# Reading a minibinder interface on a lipocalin-like protein

The target is a lipocalin-like protein from Weeksellaceae, possibly a single domain of it. Its modelled binding site is mostly loops, with some strand and helix, and mixes aromatic, aliphatic, polar and charged side chains.

Target sequence: MKKILPFFIFFILFTTFFNCSKSADNKLKKDKDFVRDWKVLRYPYSNAVLSLFGNNEFKYSETGHTSELYSEGLWSMKNDTLILNSLRPNECLYIDDFSLNEKETFESMKTTLKNCNPKPNSKFFTEFNNSKFIVKTDSLIYLNLNSDYKRQYGNYKIY

Starting minibinder, 72 residues: MSEEDREKTKIELKIAKESFKIVFAIFEIAEDIRENYKMDKGTRHHLFSIYRQLYFLLMKLISRINPYKSKL

Predicted starting complex, target first:
Amino acid sequence: MKKILPFFIFFILFTTFFNCSKSADNKLKKDKDFVRDWKVLRYPYSNAVLSLFGNNEFKYSETGHTSELYSEGLWSMKNDTLILNSLRPNECLYIDDFSLNEKETFESMKTTLKNCNPKPNSKFFTEFNNSKFIVKTDSLIYLNLNSDYKRQYGNYKIY
Amino acid sequence: MSEEDREKTKIELKIAKESFKIVFAIFEIAEDIRENYKMDKGTRHHLFSIYRQLYFLLMKLISRINPYKSKL
Repeated sequence: MKKILPFFIFFILFTTFFNCSKSADNKLKKDKDFVRDWKVLRYPYSNAVLSLFGNNEFKYSETGHTSELYSEGLWSMKNDTLILNSLRPNECLYIDDFSLNEKETFESMKTTLKNCNPKPNSKFFTEFNNSKFIVKTDSLIYLNLNSDYKRQYGNYKIY
Repeated sequence: MSEEDREKTKIELKIAKESFKIVFAIFEIAEDIRENYKMDKGTRHHLFSIYRQLYFLLMKLISRINPYKSKL
């Protein structure tokens, strides 16, 4: 009786642990499948990654021939819609508007801080402002792209 | 800063501003040609990429004129 009882208890504990761990792992995978690195193609010769983290943070990195851009901030989900909001750094950087809705002229250049000039060779800050994406299995569908750009060049590809 | 340095900075900022206008005008002309001659989607996208890279290059130039970036 004593020898059988320890084995039975061990078997139950092992089985319960195994099932609980497996169930929790499957649920985490299912609920967080979009929490990963996404390749972002905005235009030729631009390489970008959007990284989503489980703590509701995101990071963005883009490189081009003459540019290094980054962003960071918070994401949220509303149904199937991912929403990104950048948190501006305490460093003066020129802003790259991810949506391309802001006018790009000498007079309209925006910076992360008021009344400042970016240092030479600083990165650019790519700004996500209530930026919305439909989450699909293998892609994100960006919703806020400038309509003229989208008509002429197509949407960004995010996969 | 000296008056001489300030005048040099104003000239440099004016040159950068005119260079930006030229780059933007070239891009607009390329877009107009596209609409008239049915430029393929790949070529159009490459033109936009070149425009963006030139735009970032001009912003770096303006940063090098810092702290003398005053409005012209």

All structures here are predicted, and every outcome comes from comparing computed interfaces, not from measurement. Each trial modifies the best design so far, called the parent.

## Trial 1

Problem: With F56S, would the binder hold the target more firmly?

Solution: No, less firmly, the prediction says. In the parent, F56 on the binder's second helix rests against target strand residues S67, L69 and F124. With serine, no reliable binding pose emerges, probably because a small polar group cannot cover this largely nonpolar patch.

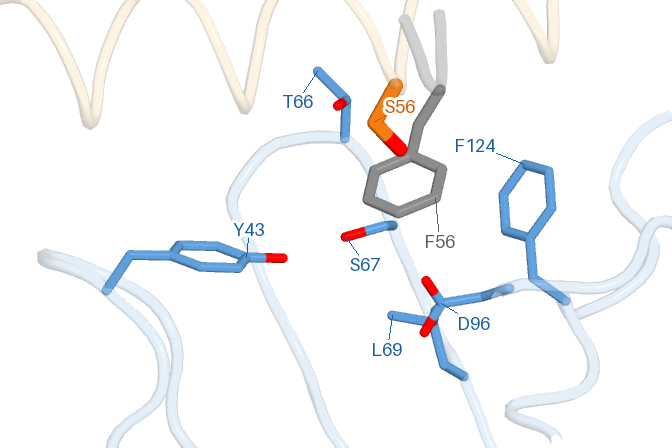
F56S overlaid on the parent's pose near target S67, L69 and F124, with the old side chain gray, the new one orange and target residues blue. Throughout, dashed lines are the polar contacts of just the one model drawn; the text follows the consensus of the predictions, so the two can differ.

## Trial 2

Problem: Is R44M likely to harm binding?

Solution: No, it is predicted to be neutral, and the parent stays. Arginine and methionine at this second-helix position both lie against target Y153, suggesting that the contact does not need a charge.

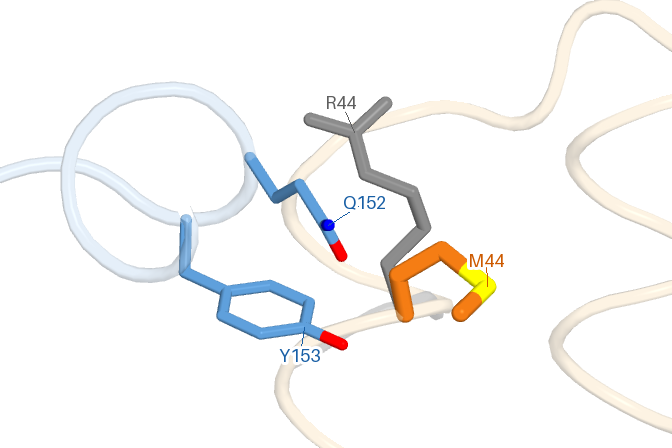
R44M beside target Q152 and Y153.

## Trial 3

Problem: Do F20S, S49F and F56T improve recognition of the target?

Solution: No, predicted recognition worsens. In the parent, first-helix F20 grazes target F106, S49 hydrogen-bonds to the backbone of target P44, and F56 covers the strand patch. The variant cannot be placed with confidence. Losing the F56 ring may be enough, but the replacements are not separated here.

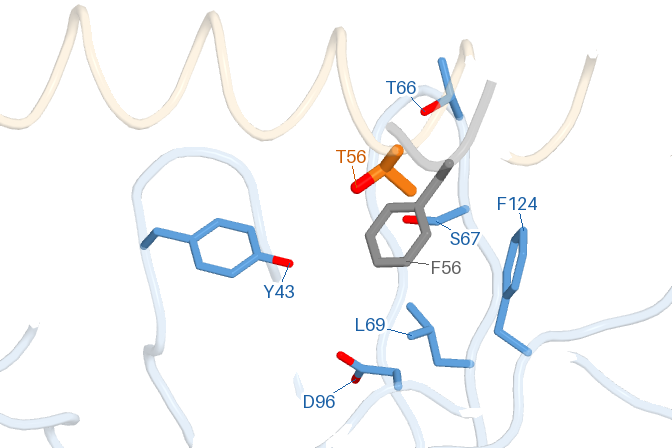
F56T overlaid on the parent's pose near target S67, L69 and F124.

## Trial 4

Problem: With K17M, H46W and Y55K, would the complex be more or less stable?

Solution: About equally stable in the model, so none is kept. Binder M17 gains contact with target F106, while W46 keeps target Y45 but loses P44. Binder K55 replaces tyrosine packing with a salt bridge to target E104, as binder R52 loses its own bridge to that residue. Gains and losses may cancel.

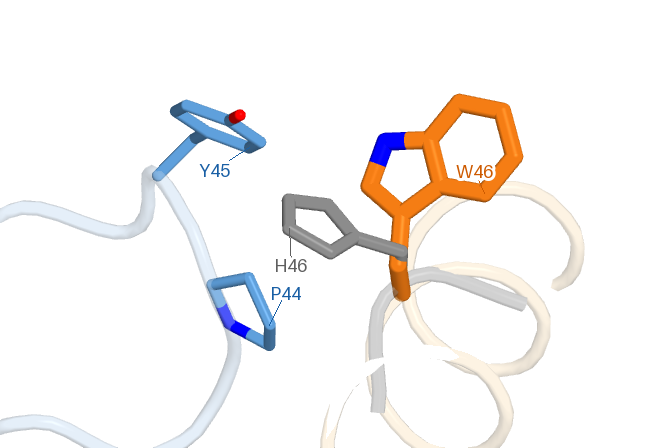
H46W beside target P44 and Y45.

## Trial 5

Problem: Is binding preserved in the K17R, L57E and N66Y variant?

Solution: No, predicted binding is reduced. In the parent, K17 has no steady partner, L57 brushes target T66, and N66 hydrogen-bonds to target N117. A bulky tyrosine could disrupt that bond, but the variant's pose is too uncertain to assign a cause.

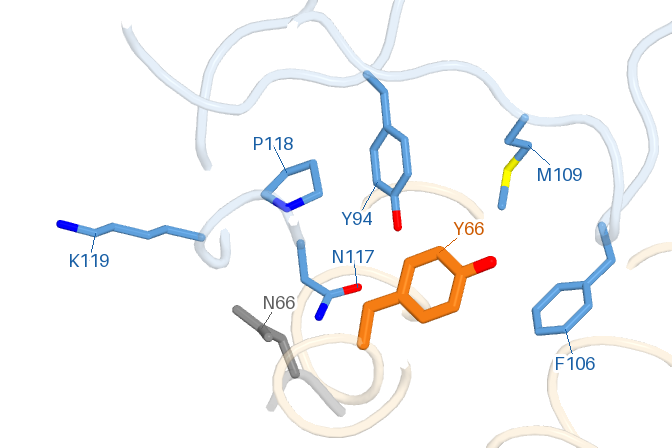
N66Y near target N117, P118 and K119.

## Trial 6

Problem: Would S49A, R52E and F56W give the binder a firmer hold?

Solution: No, a weaker hold is predicted, with no dependable pose. The parent's R52 forms salt bridges with target D96 and E104, which would probably repel a glutamate. Alanine also removes the binder's S49 hydroxyl, and tryptophan may crowd the strand patch, so any of these could contribute.

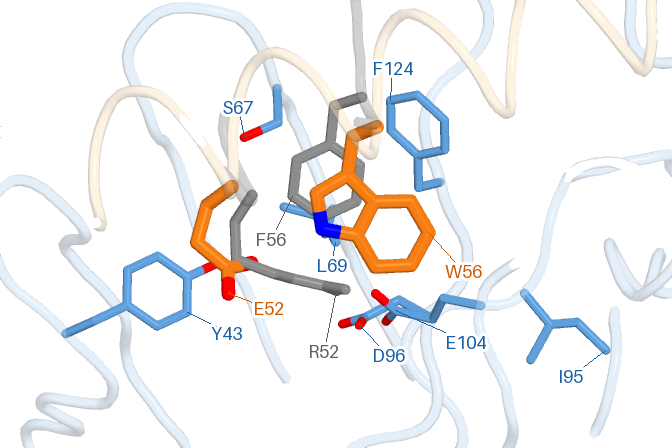
R52E and F56W overlaid on the parent's pose near target L69, D96, E104 and F124.

## Trial 7

Problem: Is M59L likely to harm binding?

Solution: No, it is predicted to be beneficial, and this variant becomes the parent. Both side chains, on the second helix, nestle against target Y94, M109 and F124, so the contacts alone do not explain the gain. Branched, less flexible leucine may fit this hydrophobic cluster better.

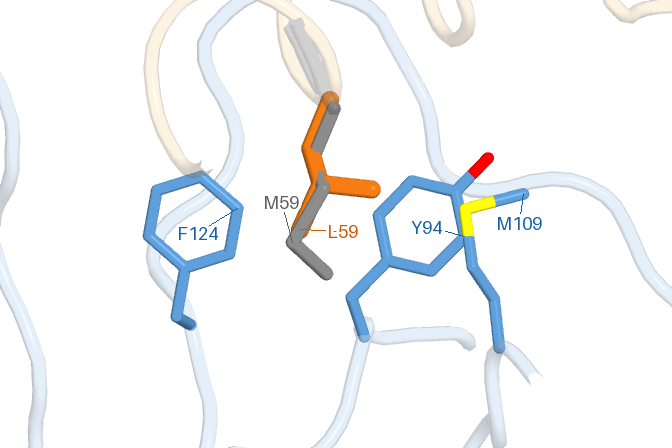
M59L among target Y94, M109 and F124.

## Trial 8

Problem: Do H45F, Q53E and F56K improve recognition of the target?

Solution: No, computed recognition worsens, and the binder's placement becomes uncertain. Phenylalanine cannot reproduce the hydrogen bond from binder H45 to target Y149. Glutamate adds charge where binder Q53 meets target H65 and T66, and lysine adds charge at the strand patch. Their separate costs are unknown.

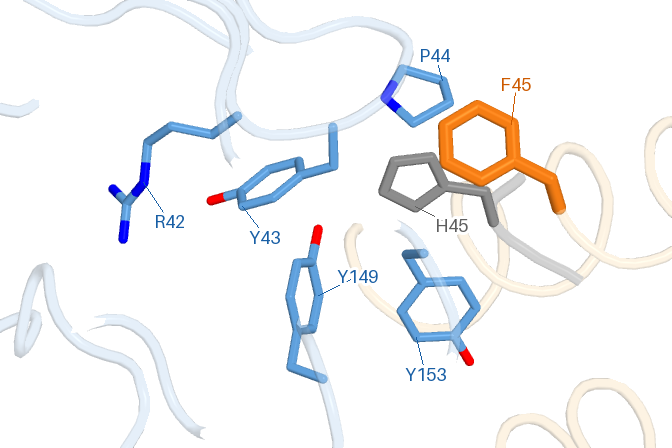
H45F overlaid on the parent's pose near target Y43, P44, Y149 and Y153.

## Trial 9

Problem: If K41Y goes into the binder, is the complex more or less stable?

Solution: Less stable, by prediction. Either side chain touches target Y153, but in the variant binder H45 loses its hydrogen bond to target Y149, and binder F48 loses target L100 and Y149. Despite new contacts elsewhere, the ring seems to unsettle this end of the second helix.

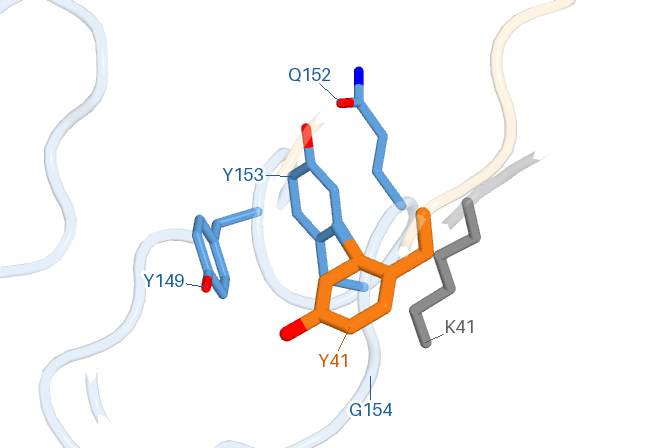
K41Y near target Y149, Q152 and Y153.

## Trial 10

Problem: Is binding preserved in the D5E, R64K and P67E variant?

Solution: Preserved and greatly improved in the prediction, so all three replacements join M59L in the parent. Binder position 5 has no steady contact either way, K64 keeps target P120, and E67 newly reaches that same residue. Binder F24, F27 and Y55 also gain contact with target F106. Removing a proline may let the second helix settle better, though no replacement is tested alone.

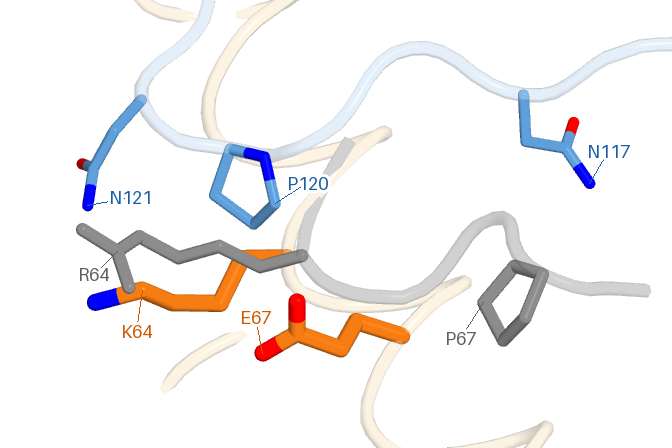
R64K and P67E near target N117, P120 and N121.

## Trial 11

Problem: With F56K, would the binder grip the target more firmly?

Solution: No, far less firmly in the model, which finds no convincing pose. Lysine removes the ring lying against target S67, L69 and F124, and burying its charge there is probably costly. This replacement is damaging even without its companions from trial 8.

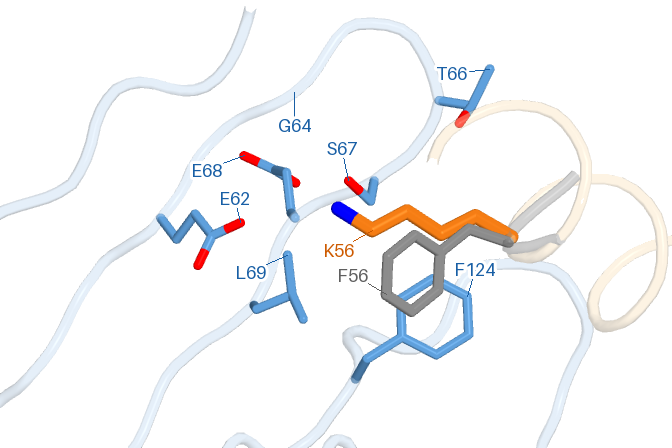
F56K overlaid on the parent's pose near target S67, L69 and F124.

## Trial 12

Problem: Is F48E likely to harm binding?

Solution: Yes, it is predicted to be harmful. Binder F48 sits among target Y43, L100, Y149 and Y153. Glutamate keeps the tyrosines and hydrogen-bonds to target Y153, but loses L100. The new bond apparently cannot repay placing a charge in hydrophobic surroundings.

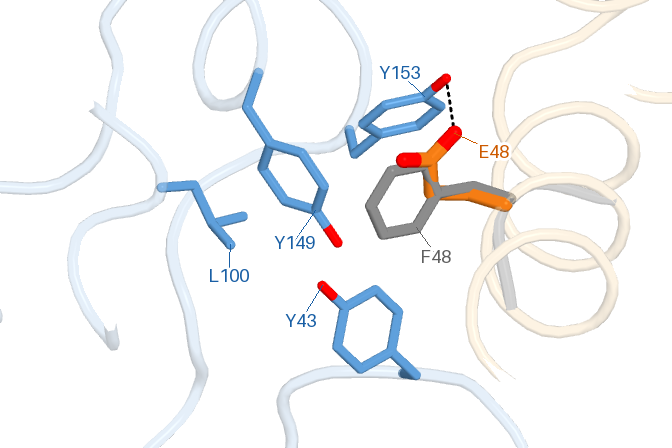
F48E among target Y43, L100, Y149 and Y153.

## Trial 13

Problem: Do H45M, F56V and L57H improve recognition of the target?

Solution: No, predicted recognition worsens sharply. Binder M45 loses target Y43 and the hydrogen bond to Y149, V56 no longer reaches target L69, and H57 loses target T66. Thinner packing along the second helix probably explains the drop, with no single replacement isolated.

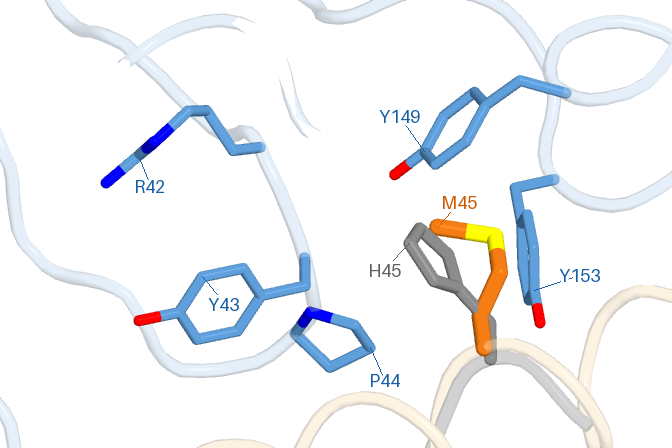
H45M near target Y43, P44, Y149 and Y153.

## Trial 14

Problem: With F27L, would the complex be more or less stable?

Solution: About equally stable, as computed, so the parent stays. Leucine on the first helix loses contact with target F106, while binder R34 gains a hydrogen bond to target Y153 and binder K41 meets target Q152. Either the ring contributes little or these contacts compensate.

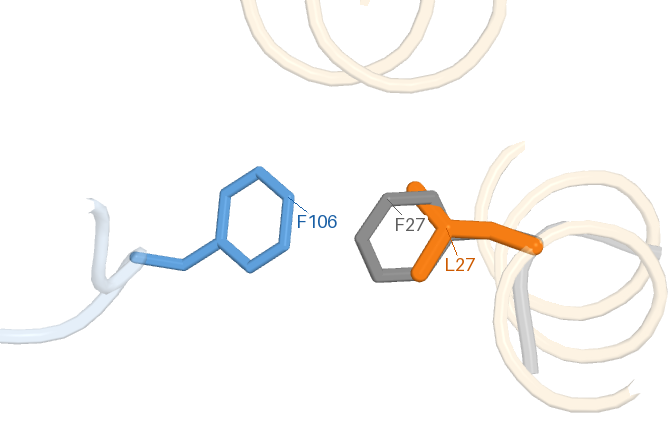
F27L near target F106.

## Trial 15

Problem: Is binding preserved in the F48A variant?

Solution: No, modelled binding is reduced. Alanine still touches target Y43 and Y153 but falls short of L100 and Y149. Binder R52 also trades its bonds to target Y43 and E104 for a salt bridge to E62. Together with F48E, this suggests that the position needs nonpolar bulk.

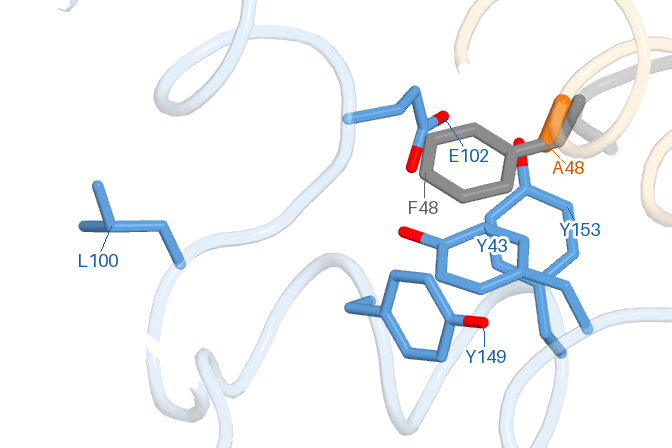
F48A among target Y43, L100, Y149 and Y153.

## Trial 16

Problem: Would K41T, S49V and K60L give the binder a firmer hold?

Solution: No, the predicted hold is weaker. Binder T41 loses target Y153. Binder V49 and L60 touch target Y43 and P120 respectively, but give up hydrogen bonds to the target backbone at P44 and T66. Nonpolar contact may be a poor substitute along these loops, though the effects are not separated.

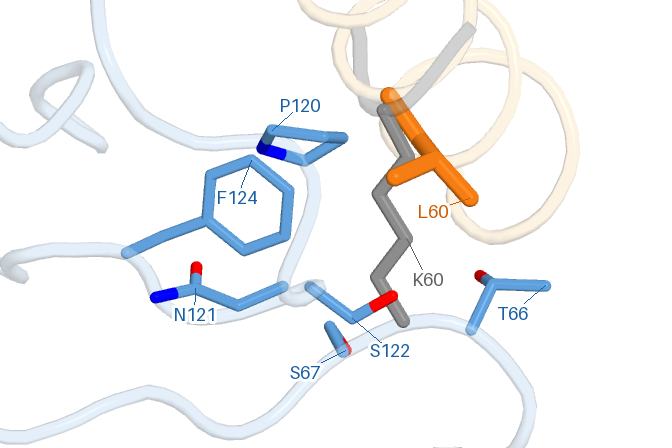
K60L near target T66, P120 and F124.

## The resulting design

The overall best design comes from trial 10. It carries D5E, M59L, R64K and P67E, and its confidently predicted interface ranks far above the starting one.

Final sequence: MSEEEREKTKIELKIAKESFKIVFAIFEIAEDIRENYKMDKGTRHHLFSIYRQLYFLLLKLISKINEYKSKL

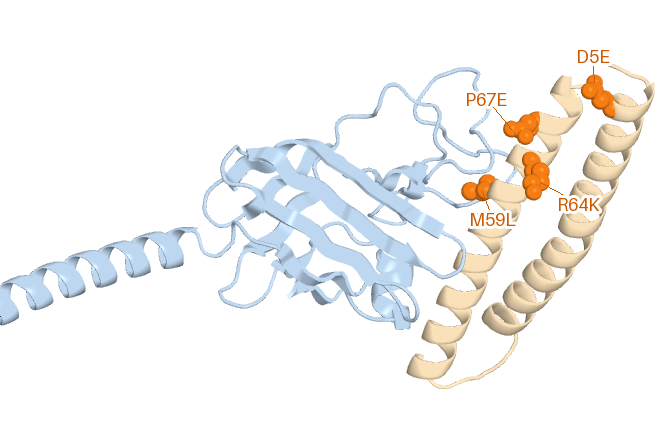
The whole final complex, with the target pale blue, the binder pale orange and side chains that differ from the start as orange spheres.

## What this target wants from a binder

The predictions favor a long helix with hydrophobic anchors: phenylalanine at binder position 48 among target Y43, L100, Y149 and Y153, phenylalanine at 56 over target S67, L69 and F124, and leucine rather than methionine at 59 against target Y94, M109 and F124.

On the less direct evidence of combined replacements, they favor polar partners around these anchors: binder H45 for target Y149, R52 for target D96 and E104, and S49 and K60 for the target's loop backbone. They also favor binder E5, K64 and E67 as a set, with the latter two beside target P120. Binder positions 27 and 44 tolerate leucine and methionine respectively.

The predictions disfavor small or charged side chains at binder positions 48 and 56, tyrosine at 41, and possibly an acid at 52 or proline at 67.